# Mutations in a minibinder against a GyrI-like protein

Target, a GyrI-like small molecule binding domain-containing protein from Cytophagaceae: MQTKQAPPMTVLYYAADTTLKDLGQFWNVTAQGIYREANRLGIDITGPIYWVYYGVDSNPDTVFRLEVSLPVSEAIGQPEGFAFKDWEPFTCLTDLHLGPWENLHTTYSRLIPAVFEQGKQPTRIFREMYLNMDLKHPQNNVTEVQIGIA

Starting minibinder, 90 residues: SKELYQAFGAVAEHLAASNNAEVKEAVRRLLFGMLDFDPSSAESKQKLRNLFQDLRDLARENAEELFESNGEFEEAIRILERFQDVFINQ

The two are predicted to dock like this:
Amino acid sequence: MQTKQAPPMTVLYYAADTTLKDLGQFWNVTAQGIYREANRLGIDITGPIYWVYYGVDSNPDTVFRLEVSLPVSEAIGQPEGFAFKDWEPFTCLTDLHLGPWENLHTTYSRLIPAVFEQGKQPTRIFREMYLNMDLKHPQNNVTEVQIGIA
Amino acid sequence: SKELYQAFGAVAEHLAASNNAEVKEAVRRLLFGMLDFDPSSAESKQKLRNLFQDLRDLARENAEELFESNGEFEEAIRILERFQDVFINQ
């Protein structure tokens, strides 16, 4: 577990207003759709794909914003169903999650309390960086969880 | 307030190993409840009381699982109940 500042990046992203119960529908755009769009636009992919969460709370019915975000070298062309944005530097507390995503709560259980124990304030922006995304062998997944801090 | 978040962390960690779907949901509610908790808000306190009641009910329904987990779940609930008495019910 470490505190770091992620660098600024340009991303191609897909945005949705959704709930925690409905997250499963976004794996197709994550695994295929955004990569197909980046290839259609002819832009270089510069990093692993992210899920960025804005405004998640304790109520599973709360509508929050999810941004499926792919780092790219530059914003070129006219995306269809996607958009470009530039990320600012992101200060976060982070740790690796090894294995199935159904167990991600164990990693959040270590990180969220640790933010407060360090006397920091969370920003309510969470990022999940998918370093290895193997839908057929979930035990091989590697996900970096990033808790935004002020 | 540091003691509050240490208690939340302890409970979340004790519950995190459960394969029970309702316990997993309660862990999620607890973690996000930490982010939303306002000790000056009666509404915030009531949401946390409701969560503690749900956790106690889950403990009753899953007594066999609790014995297998070396009683750490029960200890975590006692920590939160003491915290509730000191910080929430005032």
């Amino acid at each position: 577990m470490q505190t770091k500042q992620a660098p600024p990046m340009t991303v191609l992203y897909y945005a949705a207003d959704t709930t925690l119960k409905d997250l499963g529908q976004f794996w197709n755009v994550t695994a295929q759709g955004i990569y197909r769009e980046a290839n259609r636009l002819g832009i270089d992919i510069t990093g692993p794909i992210y899920w960025v969460y804005y405004g998640v709370d304790s109520n599973p019915d709360t509508v929050f914003r999810l941004e499926v975000s792919l780092p790219v070298s530059e914003a070129i062309g006219q995306p269809e169903g996607f958009a470009f944005k530039d990320w600012e530097p992101f200060t976060c507390l982070t740790d690796l999650h090894l294995g199935p995503w159904e167990n991600l709560h164990t990693t959040y259980s270590r990180l969220i309390p640790a933010v407060f124990e360090q006397g920091k304030q969370p920003t309510r922006i969470f990022r999940e960086m998918y370093l290895n995304m193997d839908l057929k062998h979930p035990q091989n997944n590697v996900t970096e969880v990033q808790i935004g801090i002020a | 307030s540091k003691e509050l978040y240490q208690a939340f962390g302890a409970v979340a960690e004790h519950l995190a190993a459960s394969n029970n779907a309702e316990v997993k949901e309660a862990v999620r509610r607890l973690l996000f409840g930490m982010l939303d908790f306002d000790p000056s808000s009666a509404e915030s306190k009531q949401k946390l009381r409701n969560l503690f009641q749900d956790l106690r009910d889950l403990a009753r329904e899953n007594a066999e699982e609790l014995f297998e987990s070396n009683g750490e779940f029960e200890e975590a609930i006692r920590i939160l109940e003491r915290f509730q008495d000191v910080f929430i019910n005032q």

The site on the target included a helical stretch from His105 to Glu117, strand residues Phe126 and Ile147, and loops carrying Leu20, Val56 to Pro60, Pro122 and Arg124. All structures and mutation effects below were computed, not measured. Each round tested a binder mutation on the current lead, the best design up to that point.

## Round 1: N19D

N19D in the binder was predicted to raise affinity for the target greatly. The starting design could not be placed reliably on the target, whereas the variant could. Asp19 sat in a binder loop and made no consistent target contact, so contacts did not explain the gain. The variant became the current lead.

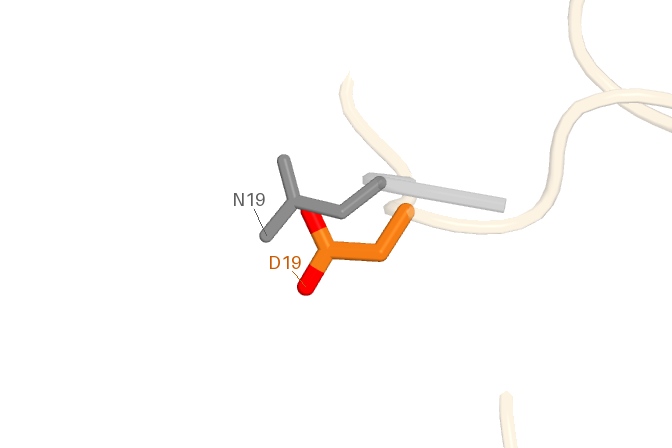
N19D, with the old side chain gray and the new one orange; target residues, blue in close-ups, are too distant to appear here. Here and below, any dashes link polar atoms that lie close in one sampled model; the discussion ignores those that don't recur across predictions.

## Round 2: L51M

Versus the current lead, the L51M variant was modelled as a much weaker binder. Leu51, in binder helix 3, had only grazed target Ser58, and methionine held no lasting contact. Binder Arg28 and Arg29 lost their contacts with Ser58 while Phe32 moved against it, suggesting an indirect effect on how helix 2 was seated.

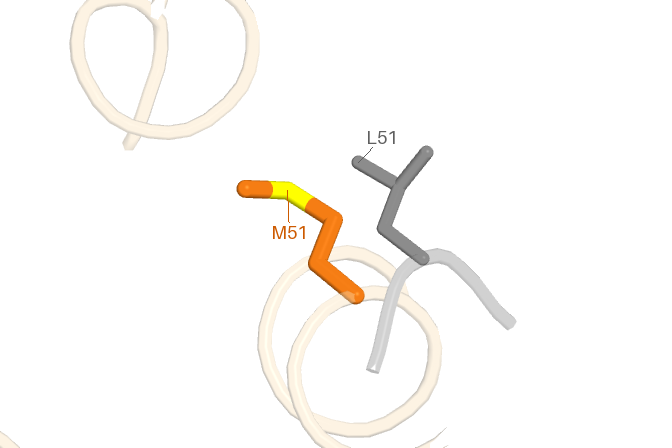
L51M, with the old binder overlaid on the new pose and no target residue near enough to draw.

## Round 3: E43A

With E43A, the complex was expected to be about as stable as before. Neither glutamate nor alanine at this helix 3 position engaged the target, and the mutation was not kept.

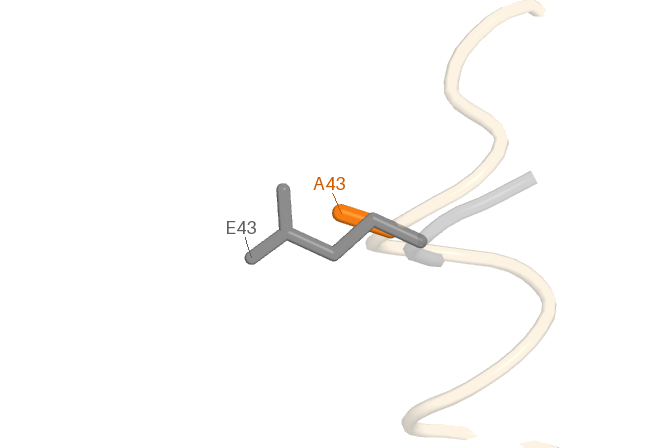
E43A, with no target residue within drawing distance.

## Round 4: L51F

L51F was predicted to lower affinity sharply. Leucine had lightly touched target Ser58, but with phenylalanine the binder had no reliable placement. Since flexible methionine and bulky phenylalanine both fared badly, leucine's shape may have mattered to the binder's own packing.

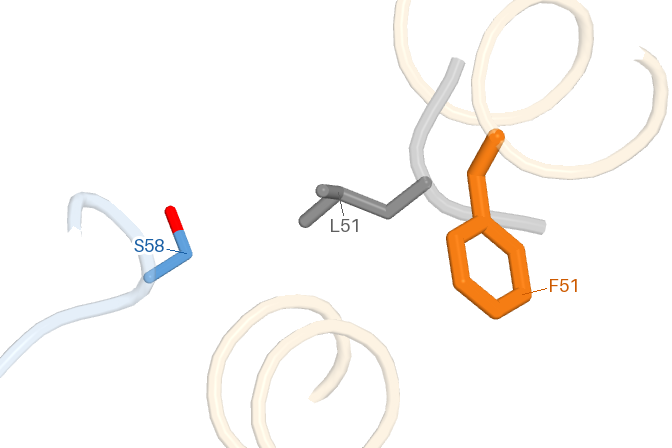
L51F beside target Ser58.

## Round 5: F32G

The F32G variant was predicted to bind more weakly than the current lead. Phe32, in binder helix 2, had nestled among target Val56, Asp57, Tyr108, Ile112 and Phe126, whereas glycine merely brushed Ser58. Removing the ring probably left this largely hydrophobic pocket unfilled.

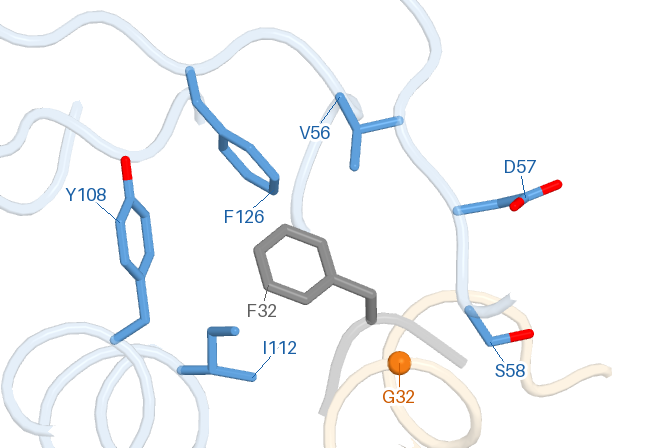
F32G among target Val56, Asp57, Ser58, Tyr108, Ile112 and Phe126.

## Round 6: R28L

R28L left the computed stability of the complex about the same. Arg28, in binder helix 2, had rested on target Leu20 and hydrogen-bonded to the backbone of Asp57 and Ser58. Leucine lay against target His105 instead, and binder Phe32 picked up Leu20. The new packing may have offset the lost hydrogen bonds. The lead kept arginine.

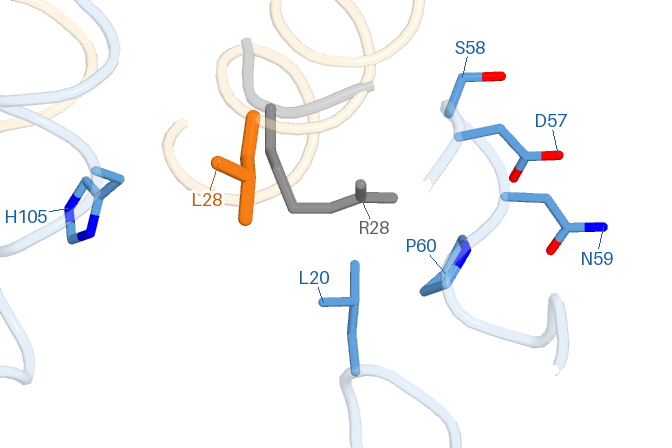
R28L with target Leu20, Asp57 to Pro60, and His105.

## Round 7: V27Y

V27Y was expected to lower affinity. Valine at this helix 2 position had scarcely reached target Ser109. Tyrosine pressed against it, but the salt bridge from binder Glu13 to target Arg110 disappeared. The larger side chain may have crowded this part of the interface.

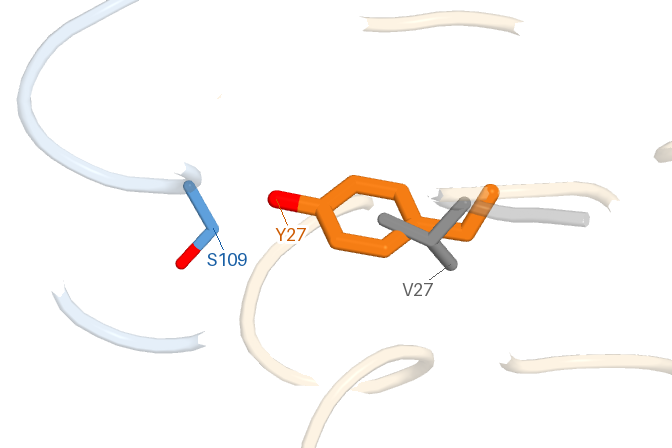
V27Y beside target Ser109.

## Round 8: A12M

The A12M variant was predicted to bind about as well as the current lead and was not adopted. Like alanine, methionine at this helix 1 position only skimmed target Ser109, so its extra length added no evident packing.

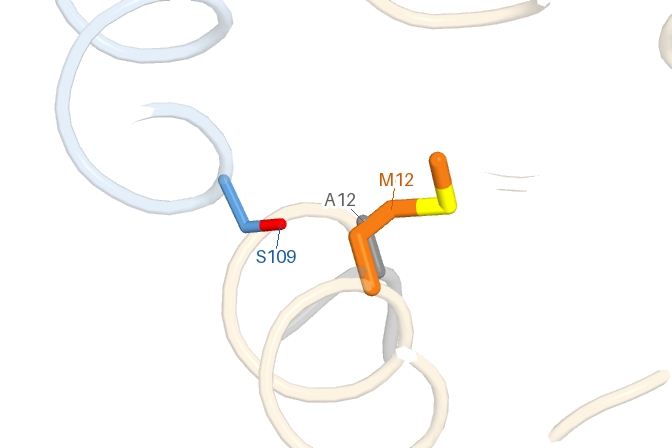
A12M beside target Ser109.

## Round 9: D36A

With D36A, the complex was predicted to be more stable. Asp36, in binder helix 2, had formed a salt bridge with target Arg124 but also sat close to the negatively charged Asp57. Alanine stayed against both without carrying a charge. Binder Phe32, Leu35 and Leu51 also gained packing against target Leu20, Phe126 and Ser58, respectively.

Relief from repulsion, together with the closer fit, probably outweighed the lost salt bridge. The design carrying N19D and D36A became the current lead.

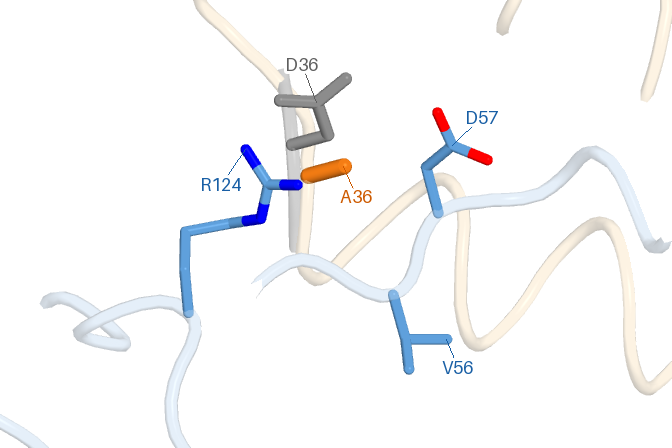
D36A with target Val56, Asp57 and Arg124.

## Round 10: R29K

R29K was expected to leave affinity essentially intact. Lysine kept the positive charge at this helix 2 position and lay along target Ser58 and Pro60, as arginine had. Either long side chain seemed adequate, and the lead was unchanged.

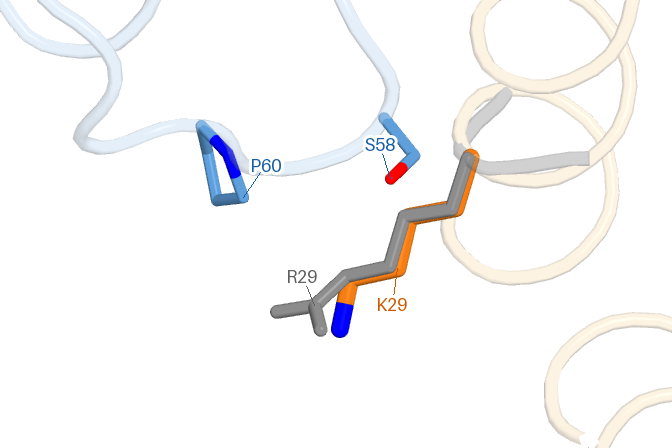
R29K beside target Ser58 and Pro60.

## Round 11: L35V

Against the current lead, the L35V variant was modelled as the weaker binder. Leu35, in binder helix 2, had contacted target Ile112, Pro122 and Phe126. Valine fell short of Phe126, and the other packing gained with D36A vanished too. Shorter reach was a likely cause, perhaps compounded by valine's lower preference for helices.

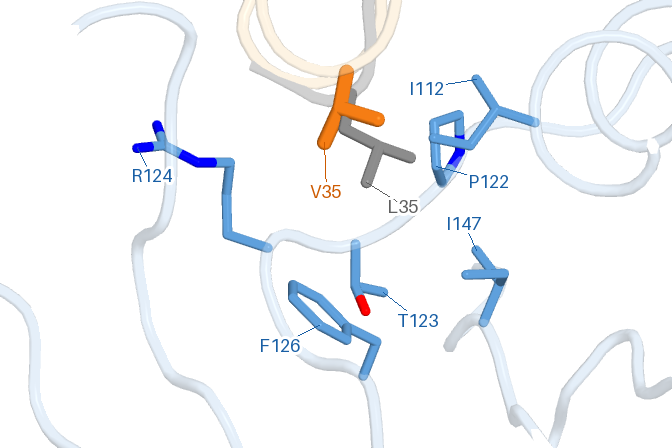
L35V among target Ile112, Pro122 to Arg124, Phe126 and Ile147.

## Round 12: L35M

With L35M, the modelled complex was about as stable as before. Methionine kept target Pro122 and Phe126 and traded Ile112 for Ile147, although binder Phe32 lost touch with Phe126. Alongside the valine result, this suggested that position 35 needed a hydrophobic side chain long enough to reach the target's strands. Leucine stayed in the lead.

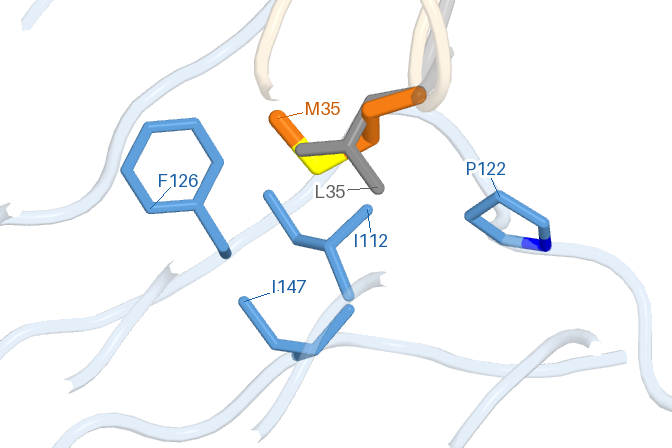
L35M among target Ile112, Pro122, Phe126 and Ile147.

## Round 13: A12G

A12G was predicted to have little effect on affinity and was not carried forward. Where alanine had grazed target Ser109, glycine made a backbone hydrogen bond to it, while binder Gln6 lost its packing against target Glu117. Position 12 thus tolerated both a smaller and a larger residue.

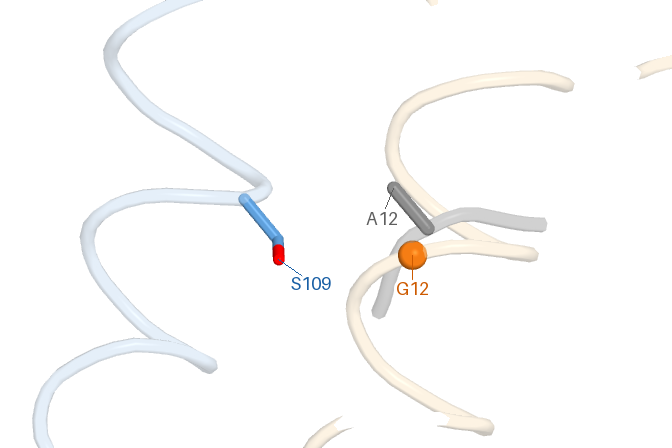
A12G beside target Ser109.

## Round 14: Y5W

The Y5W variant was expected to bind less tightly than the current lead. Both rings at this helix 1 position lay against target Phe116 and Glu117, but with tryptophan, binder Leu35 no longer met target Phe126. The bulkier ring may have nudged the binder out of its close fit.

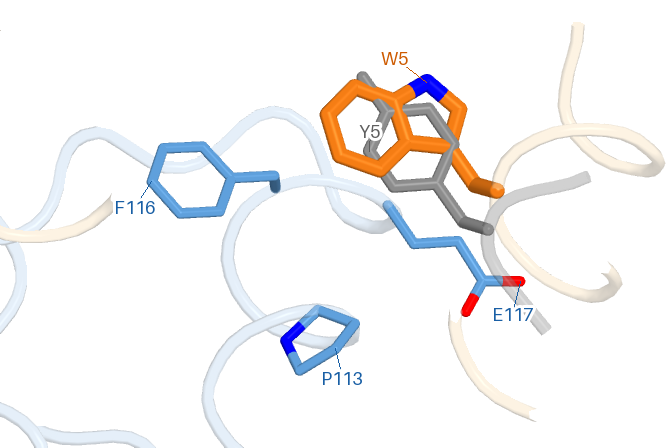
Y5W with target Pro113, Phe116 and Glu117.

## Round 15: M34Q

M34Q made the predicted complex less stable. Met34, in binder helix 2, had covered target Ile112 and Phe116, and glutamine touched the same residues. The difference was probably chemical, because a polar amide is costly to bury against hydrophobic side chains that offer it no good hydrogen-bond partner.

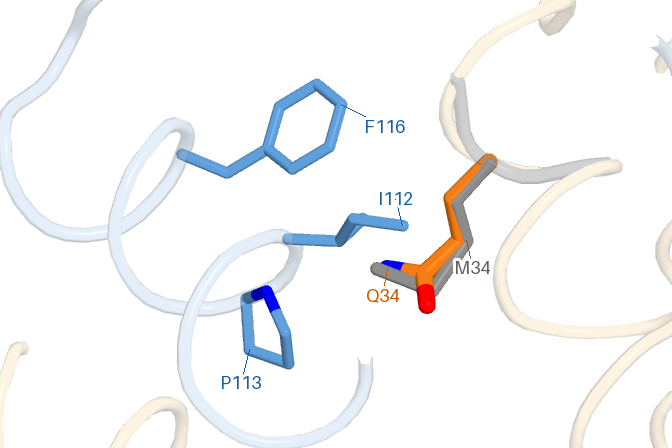
M34Q with target Ile112, Pro113 and Phe116.

## Round 16: F87L

F87L was predicted to reduce affinity. Phe87, in binder helix 4, had leaned on target Phe116. Leucine did too, but may have been a poorer partner for that aromatic ring. Contacts also shifted elsewhere, with binder Gln6 and Arg28 losing packing against target Glu117 and Leu20, respectively.

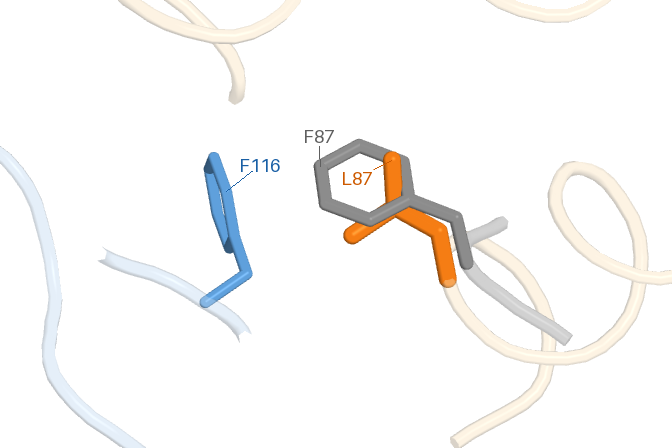
F87L beside target Phe116.

## Round 17: E13L

The E13L variant was modelled as roughly the current lead's equal in binding. Glu13, in binder helix 1, had formed a salt bridge with target Arg110. Leucine gave that up but lay against Arg110 and Thr106, while binder Ala16 lost contact with target His105 and Thr106. Nonpolar packing apparently could replace the charge pair. The mutation was not kept.

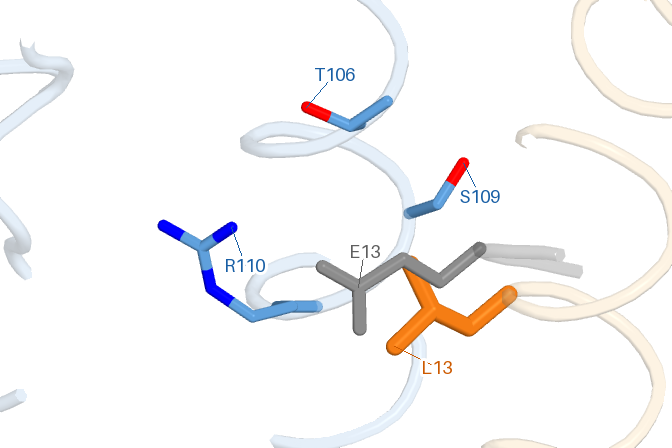
E13L with target Thr106, Ser109 and Arg110.

## The resulting design: N19D and D36A

The best design overall carried N19D and D36A. It had a confidently modelled interface and was predicted to bind far better than the starting design.

Its sequence: SKELYQAFGAVAEHLAASDNAEVKEAVRRLLFGMLAFDPSSAESKQKLRNLFQDLRDLARENAEELFESNGEFEEAIRILERFQDVFINQ

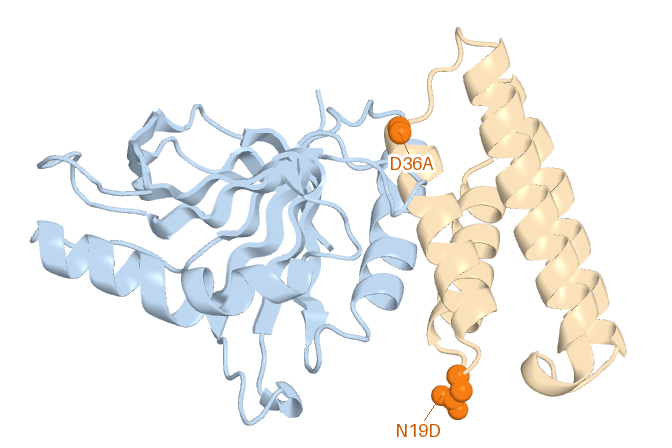
The whole final complex, with the target pale blue, the binder pale orange and the side chains changed from the start as orange spheres.

## What this target wanted from a binder

The predictions favored a hydrophobic face on binder helix 2. This meant phenylalanine at 32 among target Val56, Tyr108, Ile112 and Phe126, leucine or methionine at 35 reaching Phe126, and nonpolar methionine at 34 over Ile112 and Phe116. Binder Leu31 also lay along the target helix but was never varied. Around target Phe116, tyrosine was preferred to tryptophan at binder position 5, and phenylalanine to leucine at 87.

They also favored small, neutral alanine at binder position 36, next to target Asp57 and Arg124. Binder Asp19 and Leu51 mattered greatly despite little or no direct contact. Binder positions 12, 13, 28, 29 and 43 accepted the substitutions tried, even where a salt bridge or hydrogen bonds were lost.

The changes to avoid, according to the predictions, were removing the ring at binder position 32, shortening 35, making 34 polar, placing a negative charge at 36, adding aromatic bulk at 5 or 27, and replacing Leu51 with methionine or phenylalanine.